The target is an OB domain-containing protein from Bowdeniella.

Target sequence: MATSTQHGLPIAEVHPRMRARVAGRVSAVTYRPESRNPQLRARLTDSSGSLDLVFHGRREIAGITPGRHLIATGTVYEENGDIVIFDPEYRLLPSGSLDL

Starting binder: MKIPDIKVVEKDDKLKLSAVIVDGNDPSKRAAIYFNIDEDGWITLANTPDNSPAWELYSDDELDELFREMLKIALEYVEKNR

In silico complex, binder last:
């Protein structure tokens, strides 16, 4: 039972210009190919909402893929109407046992 | 573990790649993972759980391998269409 209050603030309570710790599951990952300034954008979603994590300098990061749980910490910004954290500190969380 | 079938679907002006992930023991359980490439060349990978989210069917390592293969296919497509 992983909730945002157990590992951080609910994403809906996050606003620009604060430093926040949030947790959730990656619902989408967006890549920018063919850039000398590569970046990876991951949408982190909990039961209350979503925000984007933007990592510069990497085209992909092991473990940051749709379906993964993670905790992210960083300063929150607004970018084109979206709530984002740039280059956050993060930790991947176990997804639990595979029930097959 | 099993590597699912990956199907490439192109519609209109945008590439849409999909993989149908099927539980090896219960083929009625499936999830779809989509690539979309927008007009600026950005590639988005998203899980669209038609029946079950992909993370309920596969381990983290299996999902990482699948998404890496799908990303490889999408990047090759972008390179060919530049």
């Amino acid at each position: 039972m992983a909730t945002s209050t157990q590992h951080g603030l609910p994403i809906a309570e996050v606003h620009p210009r604060m430093r926040a710790r949030v947790a959730g599951r990656v619902s989408a990952v967006t890549y920018r190919p063919e850039s000398r300034n590569p970046q990876l954008r991951a949408r982190l979603t909990d039961s209350s909402g979503s925000l984007d994590l933007v990592f510069h300098g990497r085209r992909e990061i092991a473990g940051i893929t749709p379906g993964r749980h993670l905790i992210a910490t960083g300063t929150v910004y607004e970018e084109n109407g979206d709530i984002v954290i740039f280059d956050p500190e993060y930790r991947l969380l176990p997804s639990g046992s595979l029930d097959l | 573990m099993k590597i699912p079938d990956i199907k490439v679907v192109e519609k209109d002006d945008k590439l849409k790649l999909s993989a149908v992930i099927v539980d090896g023991n219960d083929p009625s359980k499936r999830a779809a993972i989509y690539f979309n490439i927008d007009e600026d060349g950005w590639i988005t990978l998203a899980n669209t759980p038609d029946n079950s989210p992909a993370w309920e069917l596969y381990s983290d390592d299996e999902l990482d391998e699948l998404f890496r293969e799908m990303l490889k296919i999408a990047l090759e497509y972008v390179e060919k269409n530049r």

All structures and binding outcomes described here were computed, and none was measured.

The first candidate combined W55I, D60E and L71Y. The binder's loop residue W55 had rested on target R25 and G67, while in its helix D60 formed a salt bridge with target R68 and L71 lay against target Y31. Together the mutations were predicted to weaken binding. No reliable bound structure emerged, so the loss could not be traced to any one of them.

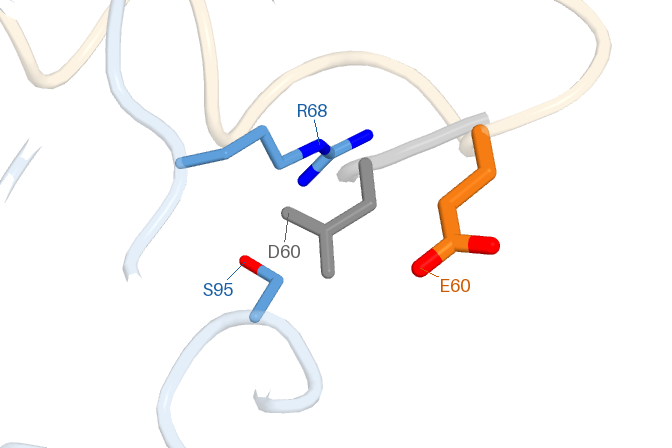
D60E beside target R68 and S95, with the old side chain in gray, the new one in orange and target residues in blue. The close-ups each come from a single predicted structure, whose polar contacts are dashed; the text counts only contacts that most of the models share.

Next came A46Q, in the binder's fourth strand, and L63F, in the helix. A46 had sat against target A28, and L63 grazed target P66. With these included, the binder was expected to underperform the starting design. Its placement was uncertain; crowding by a larger side chain was one possible cause.

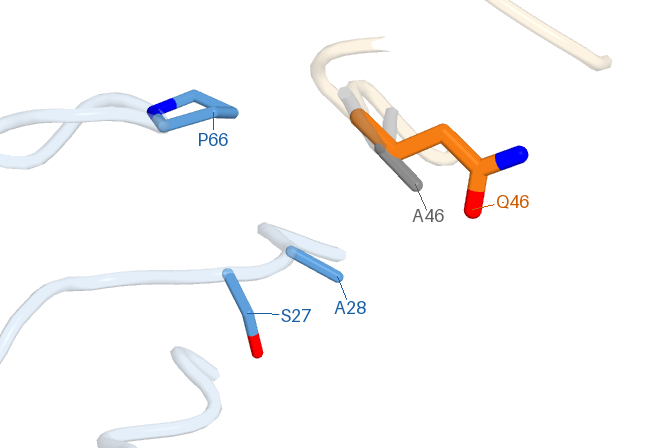
A46Q with target S27, A28 and P66.

D64N and F67M altered the helix, where D64 had hydrogen-bonded to target T65 and paired with target R68, and F67 covered target T65 and P66. When they were introduced, predicted binding weakened. The model could not settle on a complex, though losing either the charge or the aromatic ring might have mattered.

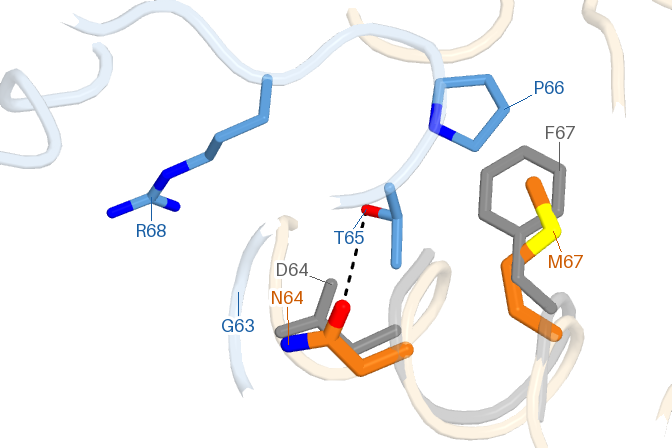
F67M and D64N with target G63, T65, P66 and R68.

S52P changed a loop residue with no lasting target contact, and D60Y replaced the aspartate paired with target R68. The two strengthened predicted binding, giving the best design so far. P52 stayed off the target, but Y60 lay against target R68, P94 and S95 and hydrogen-bonded to H69, including its backbone. Tyrosine's broad ring and polar tip probably outweighed the lost salt bridge, although proline may also have helped by stiffening the loop.

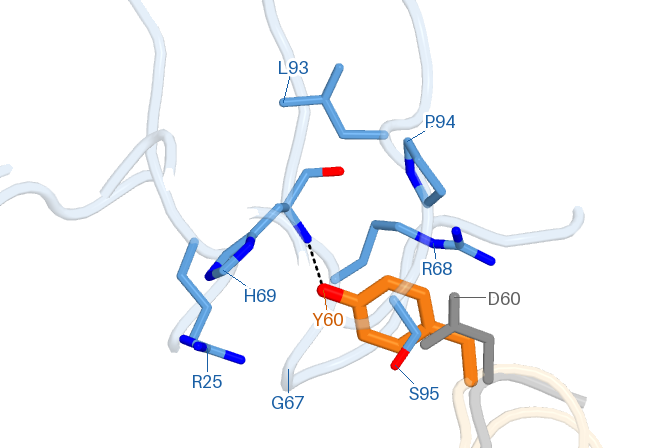
D60Y among target R25, R68, H69, P94 and S95.

The following candidate carried Y60F, D64A and L71A. Y60 had held the patch around target H69, D64 engaged target T65 and R68, and L71 touched target Y31 and E60. This binder was predicted to fall far short of the best design so far. No dependable pose was found. Stripping a hydroxyl, a carboxylate and a hydrophobic side chain at once may have left too little to hold the helix on the target.

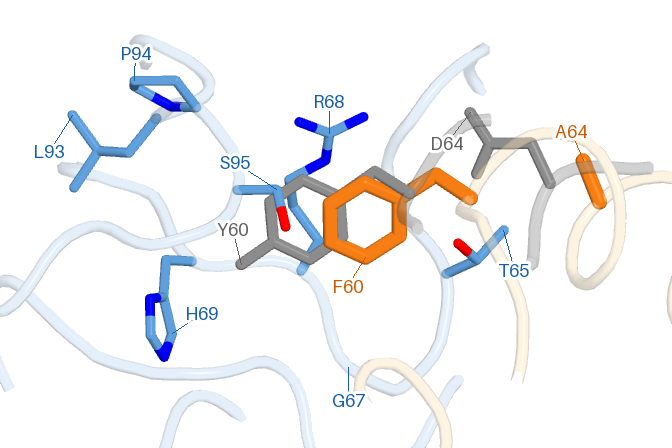
Y60F and D64A, laid onto the earlier design's pose, near target T65, R68, H69 and P94.

I43V and R68K were both conservative substitutions. I43, in the fourth strand, had met target Y31 through backbone and side chain, and the binder's R68 formed a salt bridge with the target's E60. With both introduced, modelled binding was weaker. V43 kept the backbone hydrogen bond but lost the packing, and K68 found no stable partner, suggesting that reach mattered even when chemical character was preserved.

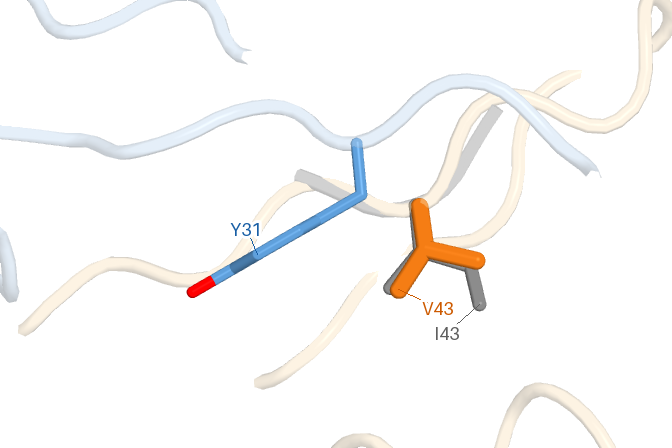
I43V beside target Y31.

Another candidate joined I43K, L45E and Y60N. I43 and L45 had made backbone hydrogen bonds to target Y31 and V29, pairing the binder's strand with the target's, while Y60 covered the patch around target H69. The mutations weakened predicted binding. There was no trustworthy complex to inspect, but charges may have been poorly suited to the surface around target Y31.

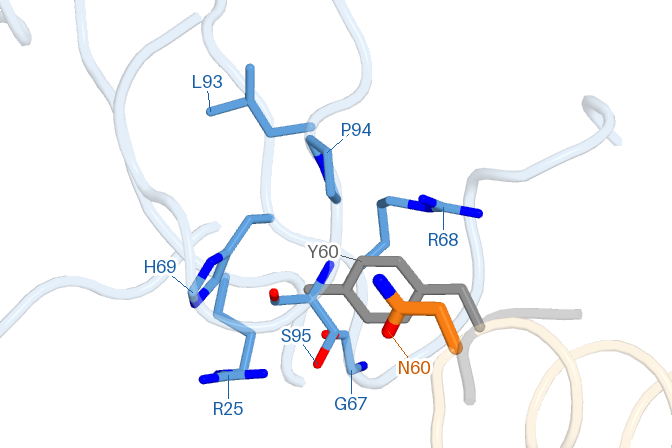
Y60N with target R68, H69, P94 and S95.

W42Y, A46S and N47E all lay along the fourth strand. W42 had spread over target T30 through P33 and Q39, A46 met target A28, and N47 only brushed target S27. With these included, the binder was expected to outbind the best design so far, and it took that place. Y42 kept to target T30, R32 and P33, adding a hydrogen bond to R32, while S46 made only light contact. E47 formed a salt bridge with target R25 and a backbone hydrogen bond with S27. Longer strand pairing may have helped, offsetting contacts lost by the binder's Y60 and D64.

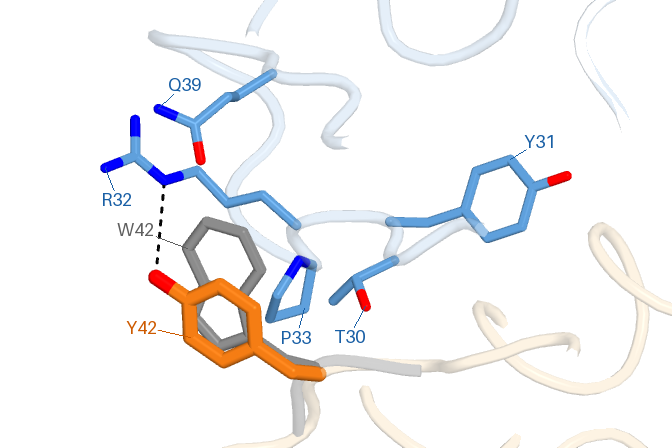
W42Y with target T30, Y31, R32, P33 and Q39.

W55T shrank a loop residue that by then rested on target P66 and G67. When it was introduced, predicted binding was essentially unchanged, and W55 was kept. T55 still touched target G67 and hydrogen-bonded to R25, while the binder's E47 lost some packing. A polar contact apparently could stand in for the large ring here.

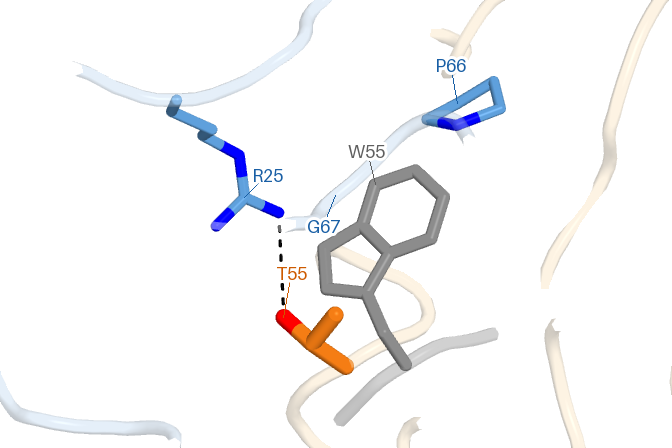
W55T near target R25, P66 and G67.

L45I, D64N and R68L were tried together. L45 had paired with target V29 and leaned on P66, D64 no longer had a steady partner, and the binder's R68 bridged to the target's E60. The set greatly weakened predicted binding. I45 kept leucine's contacts, but N64 and L68 only skimmed the target, and the binder's E47 lost its backbone bond to target S27. The missing salt bridge and shorter strand pairing were plausible causes.

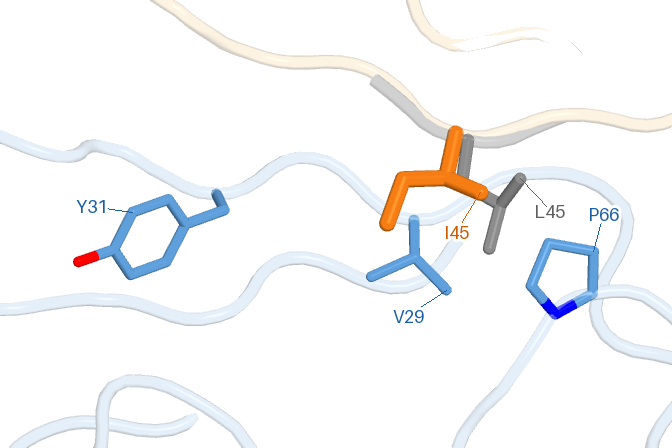
L45I with target V29, Y31 and P66.

L45R, L71F and L75K replaced leucines that had touched the target: L45 at V29 and P66, L71 at Y31, and L75 at P33 and R59. Carrying them, the binder was predicted to trail the best design so far by a wide margin. R45 retained its contacts, but neither F71 nor K75 held on to the target, suggesting that a well-fitted hydrophobic face had been disrupted.

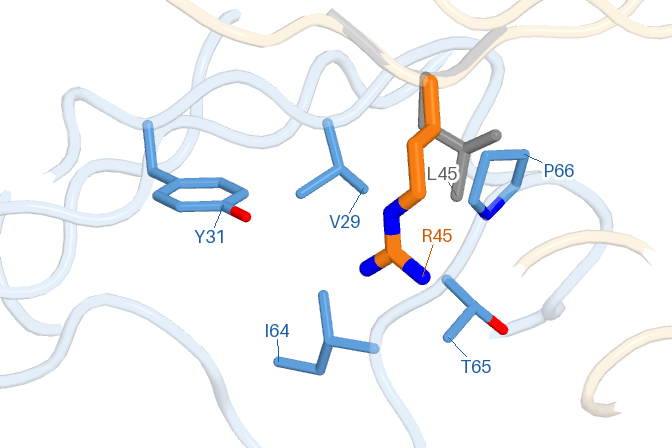
L45R with target V29, Y31, T65 and P66.

Next were L45V and E47R. L45 had engaged target V29 and P66, while E47 paired with target S27 and formed a salt bridge with R25. When they were introduced, computed binding dropped sharply. No convincing pose remained. Arginine may have been repelled by target R25, and valine may have been too short to pack well.

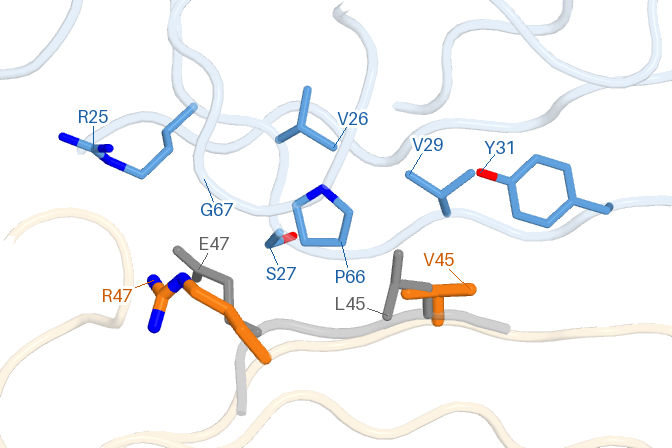
E47R and L45V with target R25, S27, V29 and P66.

F35A removed a ring from the binder's third strand that had only grazed target Y31. This mutation strengthened predicted binding and was carried forward. A35 made no lasting contact itself, but L45 now reached target Y31, and W55 and Y60 gained contacts with target H69. E47 lost its backbone bond to target S27. Removing the bulk may have let neighboring side chains settle better.

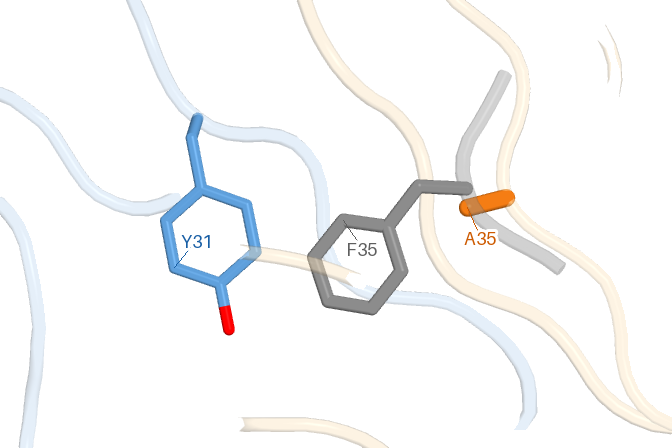
F35A near target Y31.

I43L and L45M changed the strand residues that both lay against target Y31, with L45 also touching P66. With them included, the binder was expected to underperform the best design so far by a large margin. Both backbone bonds survived and L43 added contact with target P33, but M45 lost target Y31 and Y42 lost target P33. Side-chain shape seemed to matter beyond hydrophobicity alone.

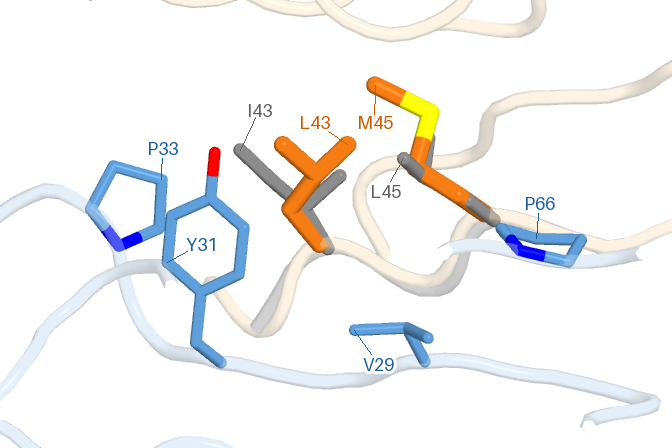
L45M and I43L with target V29, Y31, P33 and P66.

S46R and E47M came next. S46 had rested on target A28, and E47 bridged to target R25 and touched P66. When the pair was introduced, modelled binding improved, making this the best design so far. R46 stayed on target A28, M47 lay across target P66 and G67, and Y60 traded a hydrogen bond to target H69 for one to R25. The salt bridge thus appeared dispensable, perhaps because nonpolar packing replaced it, though neither mutation was tested alone.

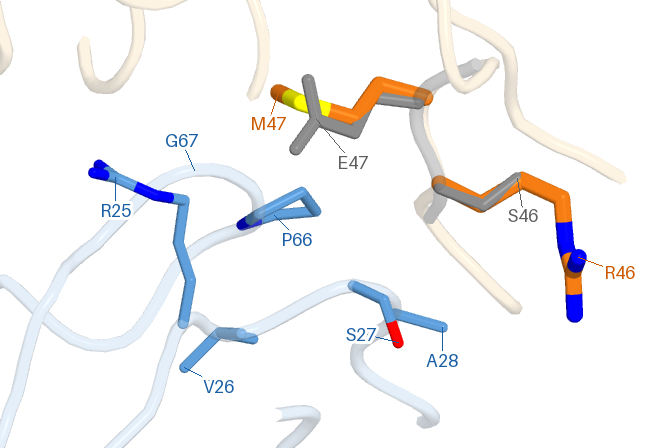
E47M and S46R with target R25, A28, P66 and G67.

Another candidate combined L45F with E79Y and R82H near the binder's C-terminus. L45 had touched target Y31 and P66, E79 sat close to the like-charged target E34, and R82 formed a salt bridge with E34. The mutations greatly weakened predicted binding. F45 lost target P66, and neighboring I43 stopped packing against target Y31. Y79 made no stable contact, and H82 merely rested on target E34. Disturbed packing and the lost bridge probably outweighed any relief of repulsion.

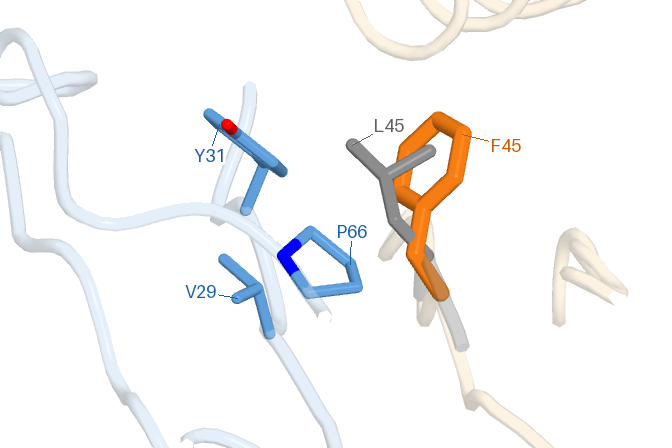
L45F with target V29, Y31 and P66.

Y42W restored tryptophan where tyrosine had covered target T30, R32 and P33, and L57S changed a loop residue with no steady target contact. With both included, the binder was predicted to lag far behind the best design so far. W42 missed target P33, and W55 and Y60 both let go of target R25. S57 remained off the target, so any effect it had was probably indirect, through the loop's shape.

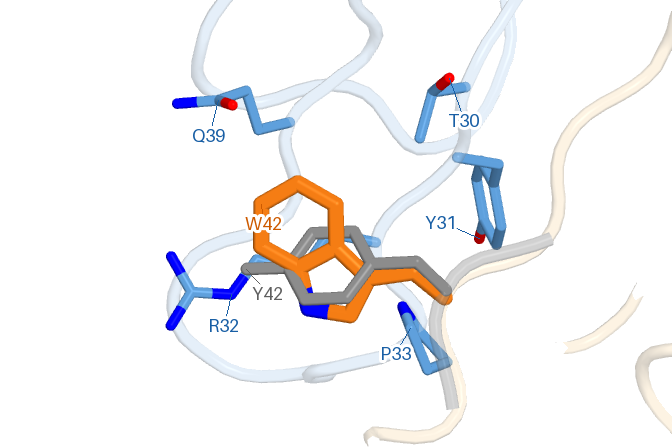
Y42W with target T30, Y31, R32, P33 and Q39.

D40M, Y60K and L71R were introduced together. D40, in a loop, had brushed target P33; Y60 engaged target R25, R68, H69, P94 and S95; and L71 touched target Y31 and E60. Predicted binding was much weaker. M40 gained a backbone hydrogen bond to target R32, and R71 a hydrogen bond to target Y31 and a salt bridge with E60. K60, however, gave up most of tyrosine's contacts and put a positive charge beside target R68, which likely outweighed those gains.

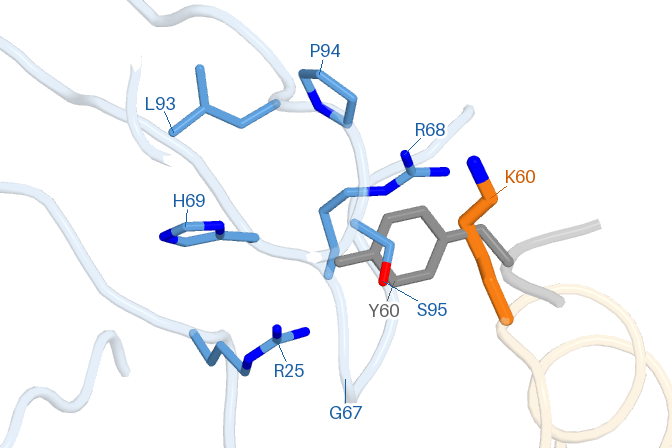
Y60K among target R25, R68, H69, P94 and S95.

The best design overall came from the S46R and E47M candidate. It carried F35A, W42Y, A46R, N47M, S52P and D60Y relative to the start, and was predicted to bind far better, with a confidently modelled interface.

Final binder: MKIPDIKVVEKDDKLKLSAVIVDGNDPSKRAAIYANIDEDGYITLRMTPDNPPAWELYSYDELDELFREMLKIALEYVEKNR

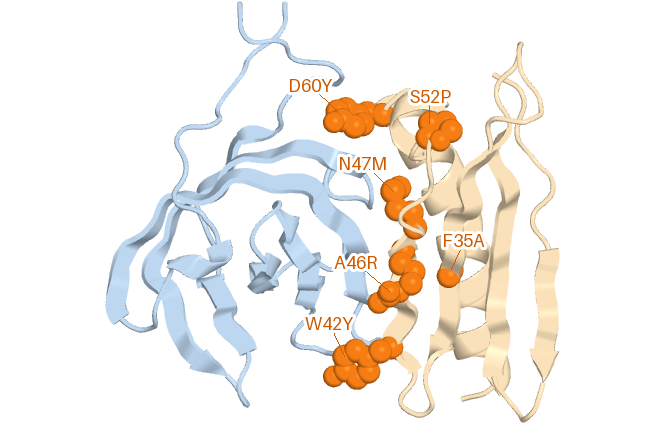
The whole final complex, with the target in pale blue, the binder in pale orange and side chains that differ from the start as orange spheres.

The predictions favored a binder whose fourth strand paired with the target's, through backbone bonds from I43 to target Y31 and from L45 to target V29, with T44 hydrogen-bonding to target T30. Along that strand they favored tyrosine at 42, isoleucine at 43 and leucine at 45. Every candidate replacing L45 fared worse, although each carried other mutations. Arginine at 46 with methionine at 47 suited the surface around target A28, P66 and G67, and a small residue at 35 was preferred. Position 55 accepted either tryptophan or threonine.

On the binder's helix, the predictions favored tyrosine at 60 for the patch around target R68, H69 and P94, with F67, L71 and L75 supplying a hydrophobic face and D64 a hydrogen bond to target T65. Binder arginines at 68 and 82, which could pair with target E60 and E34, appeared worth keeping. The changes to avoid, inferred mostly from combined mutations, were positive charge facing target R25 or R68, charged replacements for the interface leucines, and even conservative swaps that loosened the packing around target Y31.